The target was COX assembly mitochondrial protein from Triparma laevis, possibly a single domain of it, and the binder was a nanobody of 113 residues. Residues were numbered sequentially along each chain.

Target sequence: MSSAADRKDTGRDGRLNYSNQAEHALRKELSEIAKTACKENSVALGDCARKEGILVVFKCRKEKDALNSCLNVFTNEKAFEEYKQKRALELSQK

Starting nanobody, the first baseline: EVQLVESGGGVVQPGGSLRLSCVASRITSGSPYIAWYRQTPGNQRDWLATILKDGTTFYADSVKGRFTVSRDNAKNTVYLQMNSLRPEDTALYYCRDLERDYWGQGTLVTVSS

Predicted complex (target, then binder):
């Protein structure tokens, strides 16, 4: 029987003991920050998509690339691992 | 109503430095997310950097290593330290409260010899 994933098991926590729920929450947090910060790029792509319709894949590549480049700053695996480590350090120092 | 006021813009030579300030008035403590953008004529605002309430920062690749965002929560102020400035950094710089979607009026930075 596996341990319940939602209890506060922080015994070795300055290190590596993140539950799946904790990782999902941190990823969601970063995703929400990314969506807000990159809103201008998202609006630009949406405007292009409305204008071009089914041709969006061909006609809106610049807008898509700009949005993806912006979002990736927040959500890439390296950024997420650094964010997890920073949050683990905060917890371990208290 | 909430206001964001940028300051610190000016004229600087290439390779120089400037520090911009973004002061938020009438926001109670805990504005969680402040970001810097810049805009050149005829273009949309480009995101540059974001700082979270806990001091976590994110940077666009175009400015990483040259610009540093920091905050002083007691003064409700966010700073953008810009080093190694280039002519292509010439723009109107804005701060933005990402939670409430407010923008400041902008401060102009000109990098020219």
């Amino acid at each position: 029987m596996s341990s319940a994933a939602d209890r506060k098991d922080t015994g070795r926590d300055g290190r590596l003991n993140y539950s799946n729920q904790a990782e999902h929450a941190l990823r969601k947090e970063l995703s929400e920050i990314a969506k807000t910060a990159c809103k201008e790029n998202s609006v630009a792509l949406g405007d292009c998509a409305r204008k071009e319709g089914i041709l969006v894949v061909f006609k809106c590549r610049k807008e898509k690339d700009a949005l993806n480049s912006c979002l990736n700053v927040f959500t890439n695996e390296k950024a997420f691992e650094e964010y997890k480590q920073k949050r683990a350090l905060e917890l371990s120092q208290k | 109503e909430v206001q964001l006021v940028e300051s610190g813009g000016g004229v600087v030579q290439p390779g120089g430095s400037l520090r911009l300030s973004c002061v938020a008035s009438r926001i109670t403590s805990g504005s969680p997310y402040i970001a810097w953008y810049r805009q050149t004529p005829g273009n949309q605002r480009d995101w540059l950097a974001t700082i979270l309430k806990d001091g976590t920062t994110f940077y666009a690749d175009s400015v990483k290593g040259r610009f540093t965002v920091s905050r002083d929560n007691a003064k409700n102020t966010v700073y953008l330290q810009m080093n190694s400035l280039r002519p292509e950094d010439t723009a109107l710089y804005y701060c933005r409260d990402l939670e409430r979607d407010y923008w400041g009026q902008g401060t102009l930075v000109t990098v020219s010899s």

The modelled site lay on target helices. The binder's framework residue W47 packed against A37, C70, V73 and F74 of the target, while F58, in CDR2, covered L30, V73 and F74. Also in CDR2, T50 met F74, L52 met I33, and T56 met Y83; D54 lay near E90, a residue of the same charge. From CDR1, Y33 packed on I33. In CDR3, L98 rested on T36 and A37, D101 formed a salt bridge with K39, and the R96 side chain hydrogen-bonded to the backbone of T36, with its positive charge close to that of K39. The framework residue Y37 reached the backbone of A37 through its side chain.

All structures and outcomes here were computed, not measured: each shift in binding is a structure predictor's judgment of the variant's interface, and no binding was tested.

Candidate 1 combined Y33W in CDR1 with R96E in CDR3. In the baseline, Y33 packed on target I33, and R96 hydrogen-bonded to the backbone of T36 while sitting near K39. The pair was predicted to bind much more weakly, so the baseline stayed. Neither new side chain could be placed reliably. E96 offered K39 an opposite charge, but it also removed arginine's long, positive side chain from T36, which may have cost more.

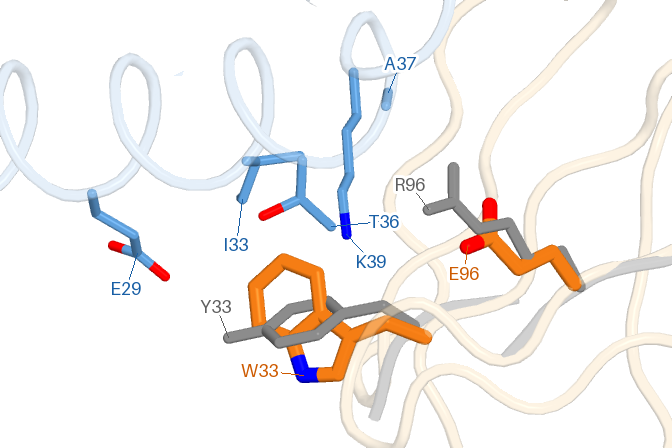
Close-up of Y33W and R96E, the variant laid onto the earlier design's pose, with old side chains gray, new ones orange, and target residues E29, I33, T36, A37 and K39 blue. Only one of the repeated predictions is pictured each time, with dashes for its possible hydrogen bonds; the description keeps to bonds found in a majority of the models.

Candidate 2 carried two CDR2 substitutions, L52E and F58L. L52 had packed on I33, and F58 on L30, V73 and F74. The predicted effect was strongly negative, and the baseline was kept. No dependable position emerged for E52 or L58. A likely reason is that the pair put a charge beside a greasy residue and took away an aromatic ring, though the two effects could not be separated.

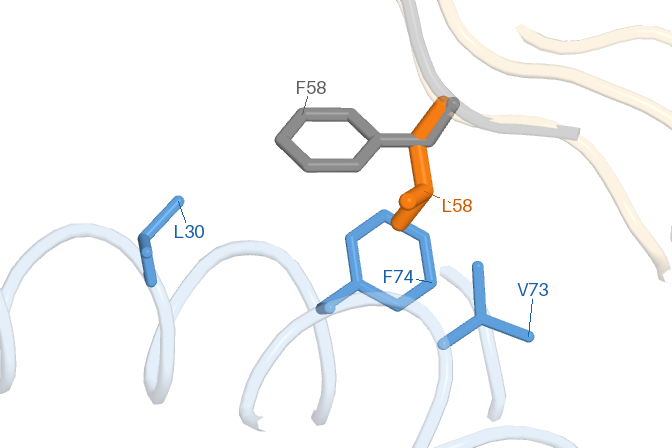
Close-up of F58L, the variant laid onto the earlier design's pose, with target residues L30, V73 and F74.

Candidate 3 returned to the CDR1 and CDR3 positions with Y33R and R96K. The residues being replaced contacted I33 in the first case, and the T36 backbone in the second, near K39. This version was expected to reduce affinity, by a plain margin, and was not carried forward. R33 only grazed I33, and K96 made just slight contact with T36 and K39. Keeping a positive charge at 96 evidently did not preserve arginine's contact; a charged side chain at 33 probably also suited I33 poorly.

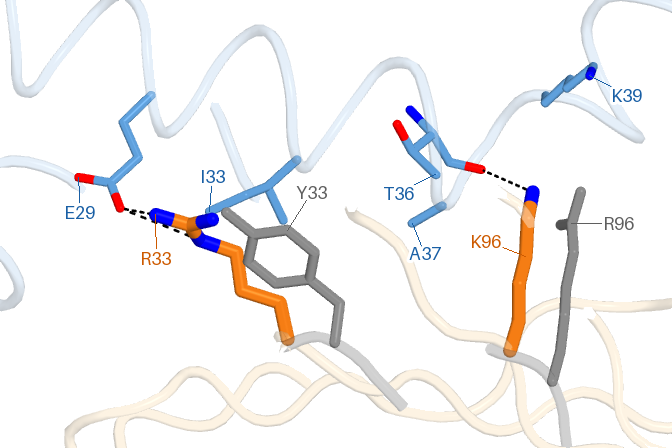
Close-up of Y33R and R96K, with target residues E29, I33, T36, A37 and K39.

Candidate 4 joined D54T to F58I, both in CDR2. D54 sat near the like-charged E90, and F58 filled the patch made by L30, V73 and F74. Binding was predicted to be far weaker, leaving the baseline in place. The model gave no trustworthy placement for T54 or I58. Isoleucine is greasy but lacks a ring, which may explain part of the loss; removing the charge at 54 did not rescue the pair.

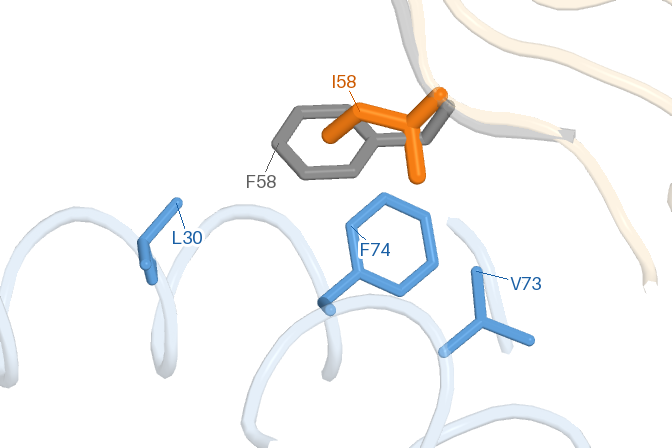
Close-up of F58I, the variant laid onto the earlier design's pose, with target residues L30, V73 and F74.

Candidate 5 paired D54G in CDR2 with L98E in CDR3. Before the change, D54 faced E90 at close range and L98 packed on T36 and A37. The calculation heavily disfavored the combination, and the baseline held. Where G54 and E98 would sit remained unclear. Relief of the repulsion at E90 was apparently outweighed, perhaps because glutamate put a charge where leucine had rested on A37.

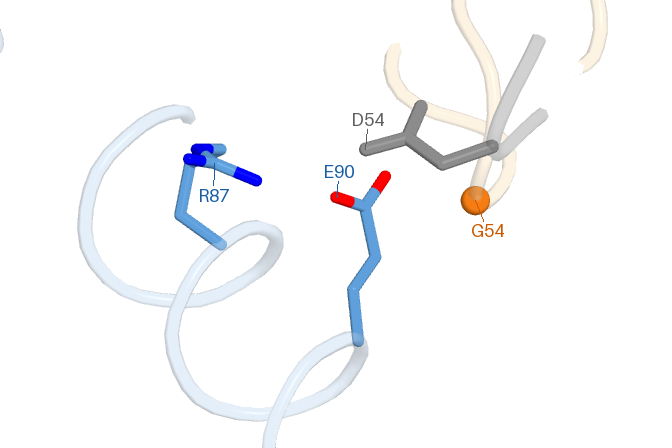
Close-up of D54G, with target residues R87 and E90.

Candidate 6 placed aspartate at two positions, Y33D and R96D. It replaced the tyrosine on I33 and the arginine that held the T36 backbone beside K39. Predicted binding was sharply diminished, and the substitutions were dropped. Neither aspartate had a pose that could be relied on. The short, charged D33 could not supply the tyrosine's broad surface against I33, a plausible contributor to the loss.

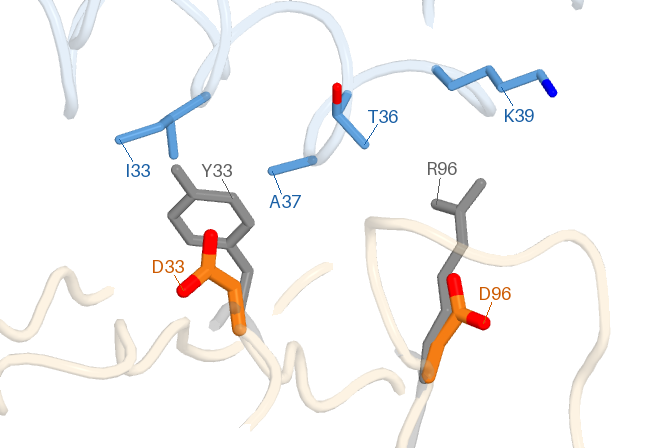
Close-up of Y33D and R96D, the variant laid onto the earlier design's pose, with target residues I33, T36, A37 and K39.

Candidate 7 exchanged neighboring aromatics in CDR2: F58Y and Y59F. F58 packed on L30, V73 and F74, whereas Y59 made only marginal contact with V73. The pair was predicted to bind far more weakly, so the baseline was unchanged. Both new residues were left without a firm placement. Since Y58 retained a ring, its added polar hydroxyl may have been unwelcome against this greasy patch.

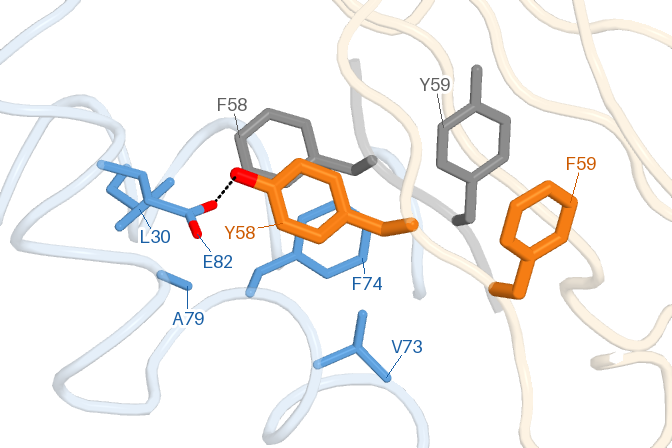
Close-up of F58Y and Y59F, with target residues L30, V73, F74, A79 and E82.

Candidate 8 brought together T50Y in CDR2 and R96S in CDR3. T50 had packed on F74, and R96 had bonded to the T36 backbone near K39. The predicted effect was negative and large; the baseline remained. The model was unsure of both Y50 and S96. Tyrosine is much bulkier than threonine, and serine much shorter than arginine, so either change could have disturbed the fit.

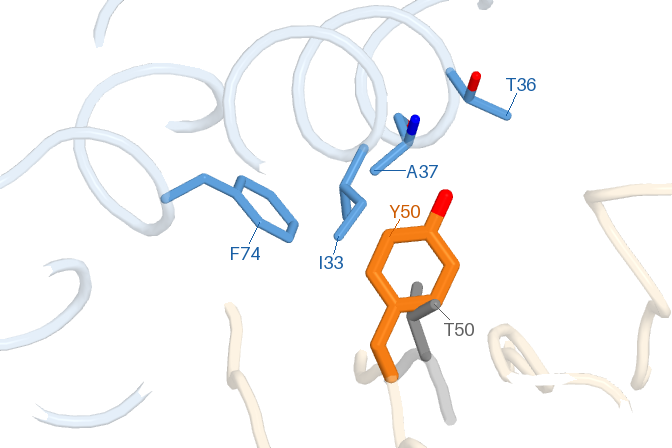
Close-up of T50Y, with target residues I33, T36, A37 and F74.

Candidate 9 combined Y33W with R96T. As before, the original tyrosine met I33, and the arginine reached the backbone of T36 with K39 close by. The calculation disfavored this variant by a wide margin, and the baseline went forward. W33 and T96 both lacked a credible pose. Threonine is short and uncharged, so it probably could not replace arginine's reach to T36; the part played by tryptophan stayed unresolved.

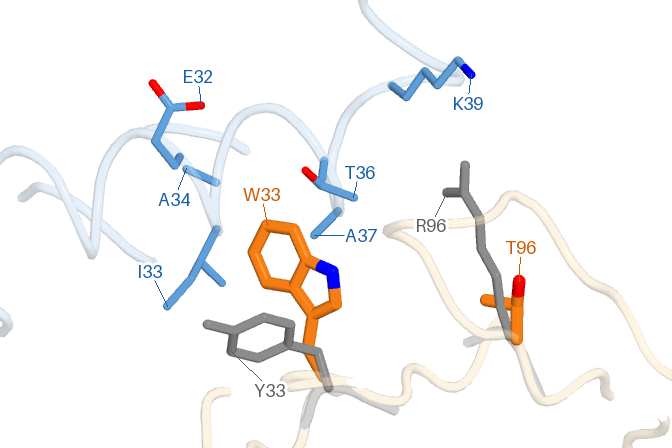
Close-up of Y33W and R96T, the variant laid onto the earlier design's pose, with target residues E32, I33, A34, T36, A37 and K39.

Candidate 10 made the CDR2 substitutions D54F and F58T. The first removed the acid near E90, the second the phenylalanine on L30, V73 and F74. Affinity was expected to be greatly reduced, and the baseline stood. Neither F54 nor T58 settled convincingly. Threonine is smaller and more polar than phenylalanine, so it likely covered the greasy patch poorly.

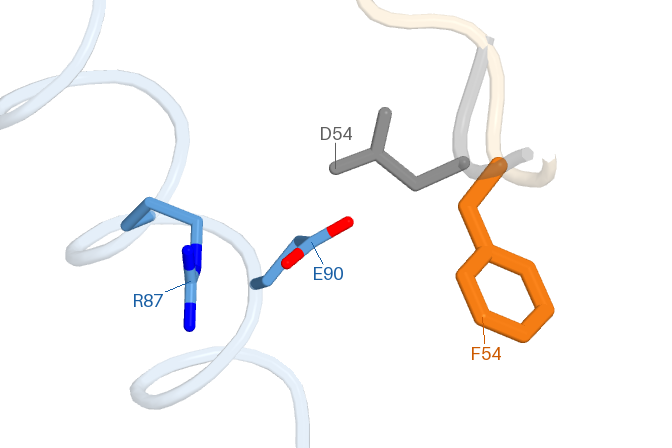
Close-up of D54F, the variant laid onto the earlier design's pose, with target residues R87 and E90.

Candidate 11 tested T50G and L52H together in CDR2. T50 had contacted F74, and L52 had contacted I33. This combination was predicted to diminish binding severely and was set aside. The positions of G50 and H52 were not resolved with confidence. Glycine has no side chain to offer F74, and histidine is more polar than leucine beside I33; one or both may have mattered.

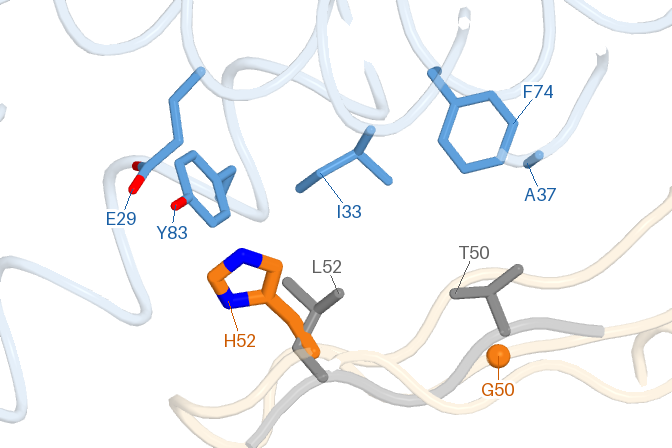
Close-up of T50G and L52H, with target residues E29, I33, A37, F74 and Y83.

Candidate 12 introduced T50F alongside F58Y, again in CDR2. The baseline threonine packed on F74, and the phenylalanine on L30, V73 and F74. Much weaker binding was predicted, and the baseline was retained. F50 and Y58 had no well-supported placement. More aromatic surface did not help here, perhaps because F50 was too bulky for threonine's place.

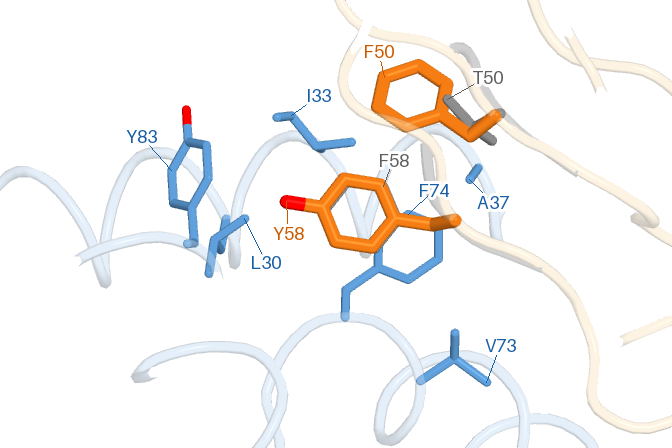
Close-up of T50F and F58Y, the variant laid onto the earlier design's pose, with target residues L30, I33, A37, V73, F74 and Y83.

Candidate 13 changed adjacent CDR2 residues through F58L and Y59V. F58 provided the contacts with L30, V73 and F74; Y59 just brushed V73. The combination was strongly disfavored by the calculation, leaving the baseline as it was. L58 and V59 were both modelled without certainty. The pair stayed greasy but lost two aromatic rings, suggesting that greasiness alone was not enough.

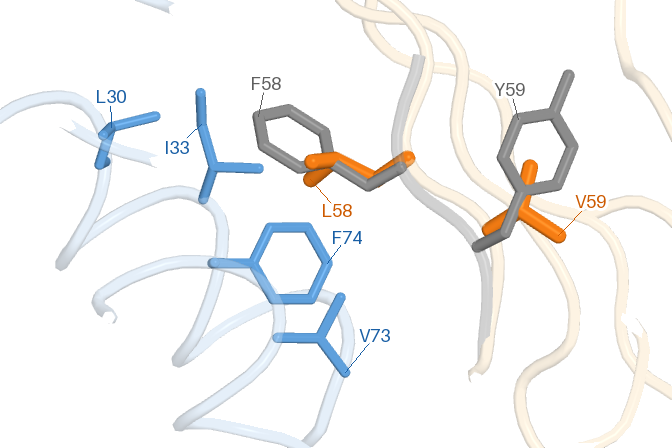
Close-up of F58L and Y59V, the variant laid onto the earlier design's pose, with target residues L30, I33, V73 and F74.

Candidate 14 put histidine at two sites, Y33H in CDR1 and F58H in CDR2. Y33 had packed on I33, and F58 on L30, V73 and F74. Predicted binding fell steeply, and the baseline was not replaced. Neither histidine was positioned reliably. Histidine is aromatic but smaller and more polar than the residues it replaced, a probable handicap against greasy neighbors.

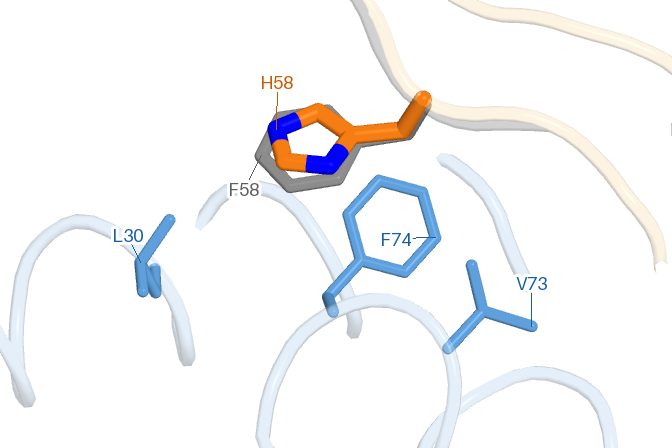
Close-up of F58H, the variant laid onto the earlier design's pose, with target residues L30, V73 and F74.

Candidate 15 carried S29F and I34M, both in CDR1. Neither S29 nor I34 had a steady contact with the target. The pair was predicted to bind more tightly, by a plain margin, and became the new baseline. F29 and M34 still made no steady contact themselves. Elsewhere, the binder's R45 gained a salt bridge with E40, and R96 no longer crowded K39. Those shifts may account for the gain, but how the substitutions produced them, or which one mattered, was not shown.

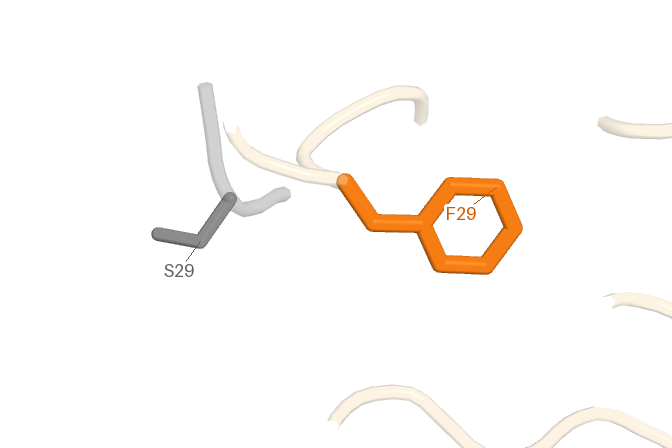
Close-up of S29F, the old binder laid onto the new pose, with no target residue close enough to be drawn.

Candidate 16, built on that new baseline, combined Y59G in CDR2 with L98V in CDR3. Y59 barely met V73, while L98 packed on T36 and A37. The substitutions were expected to reduce affinity substantially, so F29 and M34 were kept without them. G59 and V98 could not be placed with assurance. Valine is greasy but smaller than leucine, so it may have filled the space by A37 less well; the loss of Y59 could also have contributed.

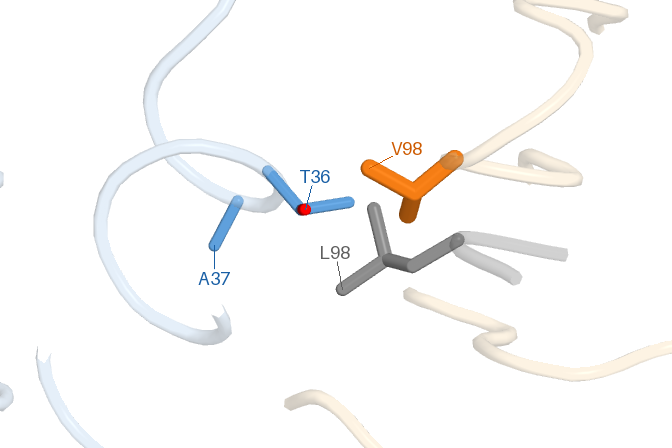
Close-up of L98V, with target residues T36 and A37.

Candidate 17 applied L52F and D54N in CDR2, on the baseline containing F29 and M34. There, L52 packed on I33 and Y83. D54 packed on K86 and bonded to it through its own backbone, but still lay near like-charged E90. The pair was predicted to boost binding by a large margin and became the baseline. F52 kept both contacts and added L30. N54 kept its K86 contacts, and also packed on and hydrogen-bonded to E90; Y33 gained packing on E29. A larger greasy ring and the removal of a repelling charge both fit the result, though their shares could not be separated.

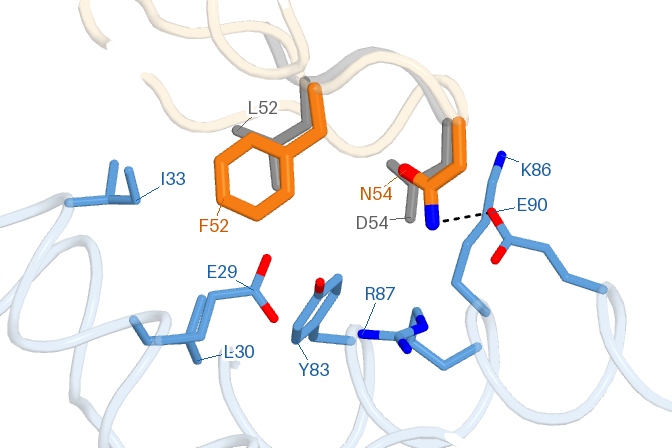
Close-up of L52F and D54N, with target residues E29, L30, I33, Y83, K86, R87 and E90.

The overall best was therefore candidate 17, carrying S29F, I34M, L52F and D54N, and predicted to bind far more tightly than the starting nanobody.

Final sequence: EVQLVESGGGVVQPGGSLRLSCVASRITFGSPYMAWYRQTPGNQRDWLATIFKNGTTFYADSVKGRFTVSRDNAKNTVYLQMNSLRPEDTALYYCRDLERDYWGQGTLVTVSS

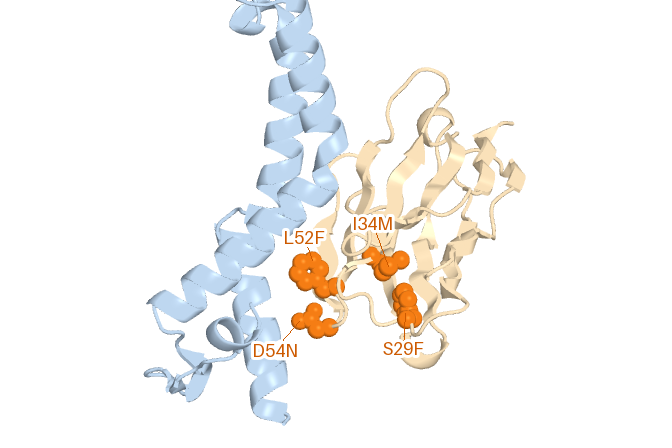
The whole final complex, with the target pale blue, the binder pale orange, and the side chains that differ from the start shown as orange spheres.

For this target, the predictions favor a greasy, aromatic core ringed by a few polar contacts. Binder W47 and F58 cover the patch around V73 and F74. W47 was never varied, but every candidate that replaced F58, whether with leucine, isoleucine, tyrosine, threonine or histidine, fared far worse. Phenylalanine is the safest choice there, although each test included a second substitution.

Position 52 appears to want a large greasy side chain against L30, I33 and Y83: phenylalanine appeared in the best design, while glutamate and histidine appeared in poor pairs. At 54, an uncharged side chain able to hydrogen-bond with E90 looks best. Losing the negative charge was not sufficient, since threonine, glycine and phenylalanine all came in losing pairs.

Threonine at 50, tyrosine at 33, leucine at 98 and arginine at 96 are best left alone; no replacement tried at these positions came with a predicted gain. Arginine reaches the T36 backbone, and neither lysine nor an acid proved a good substitute in the pairs tested. R45 is worth keeping for its salt bridge with E40. The main things to avoid are acids against I33 or A37, polar or ringless replacements for F58, and a negative charge facing E90. Because substitutions always came in pairs, these remain cautious preferences, not isolated effects.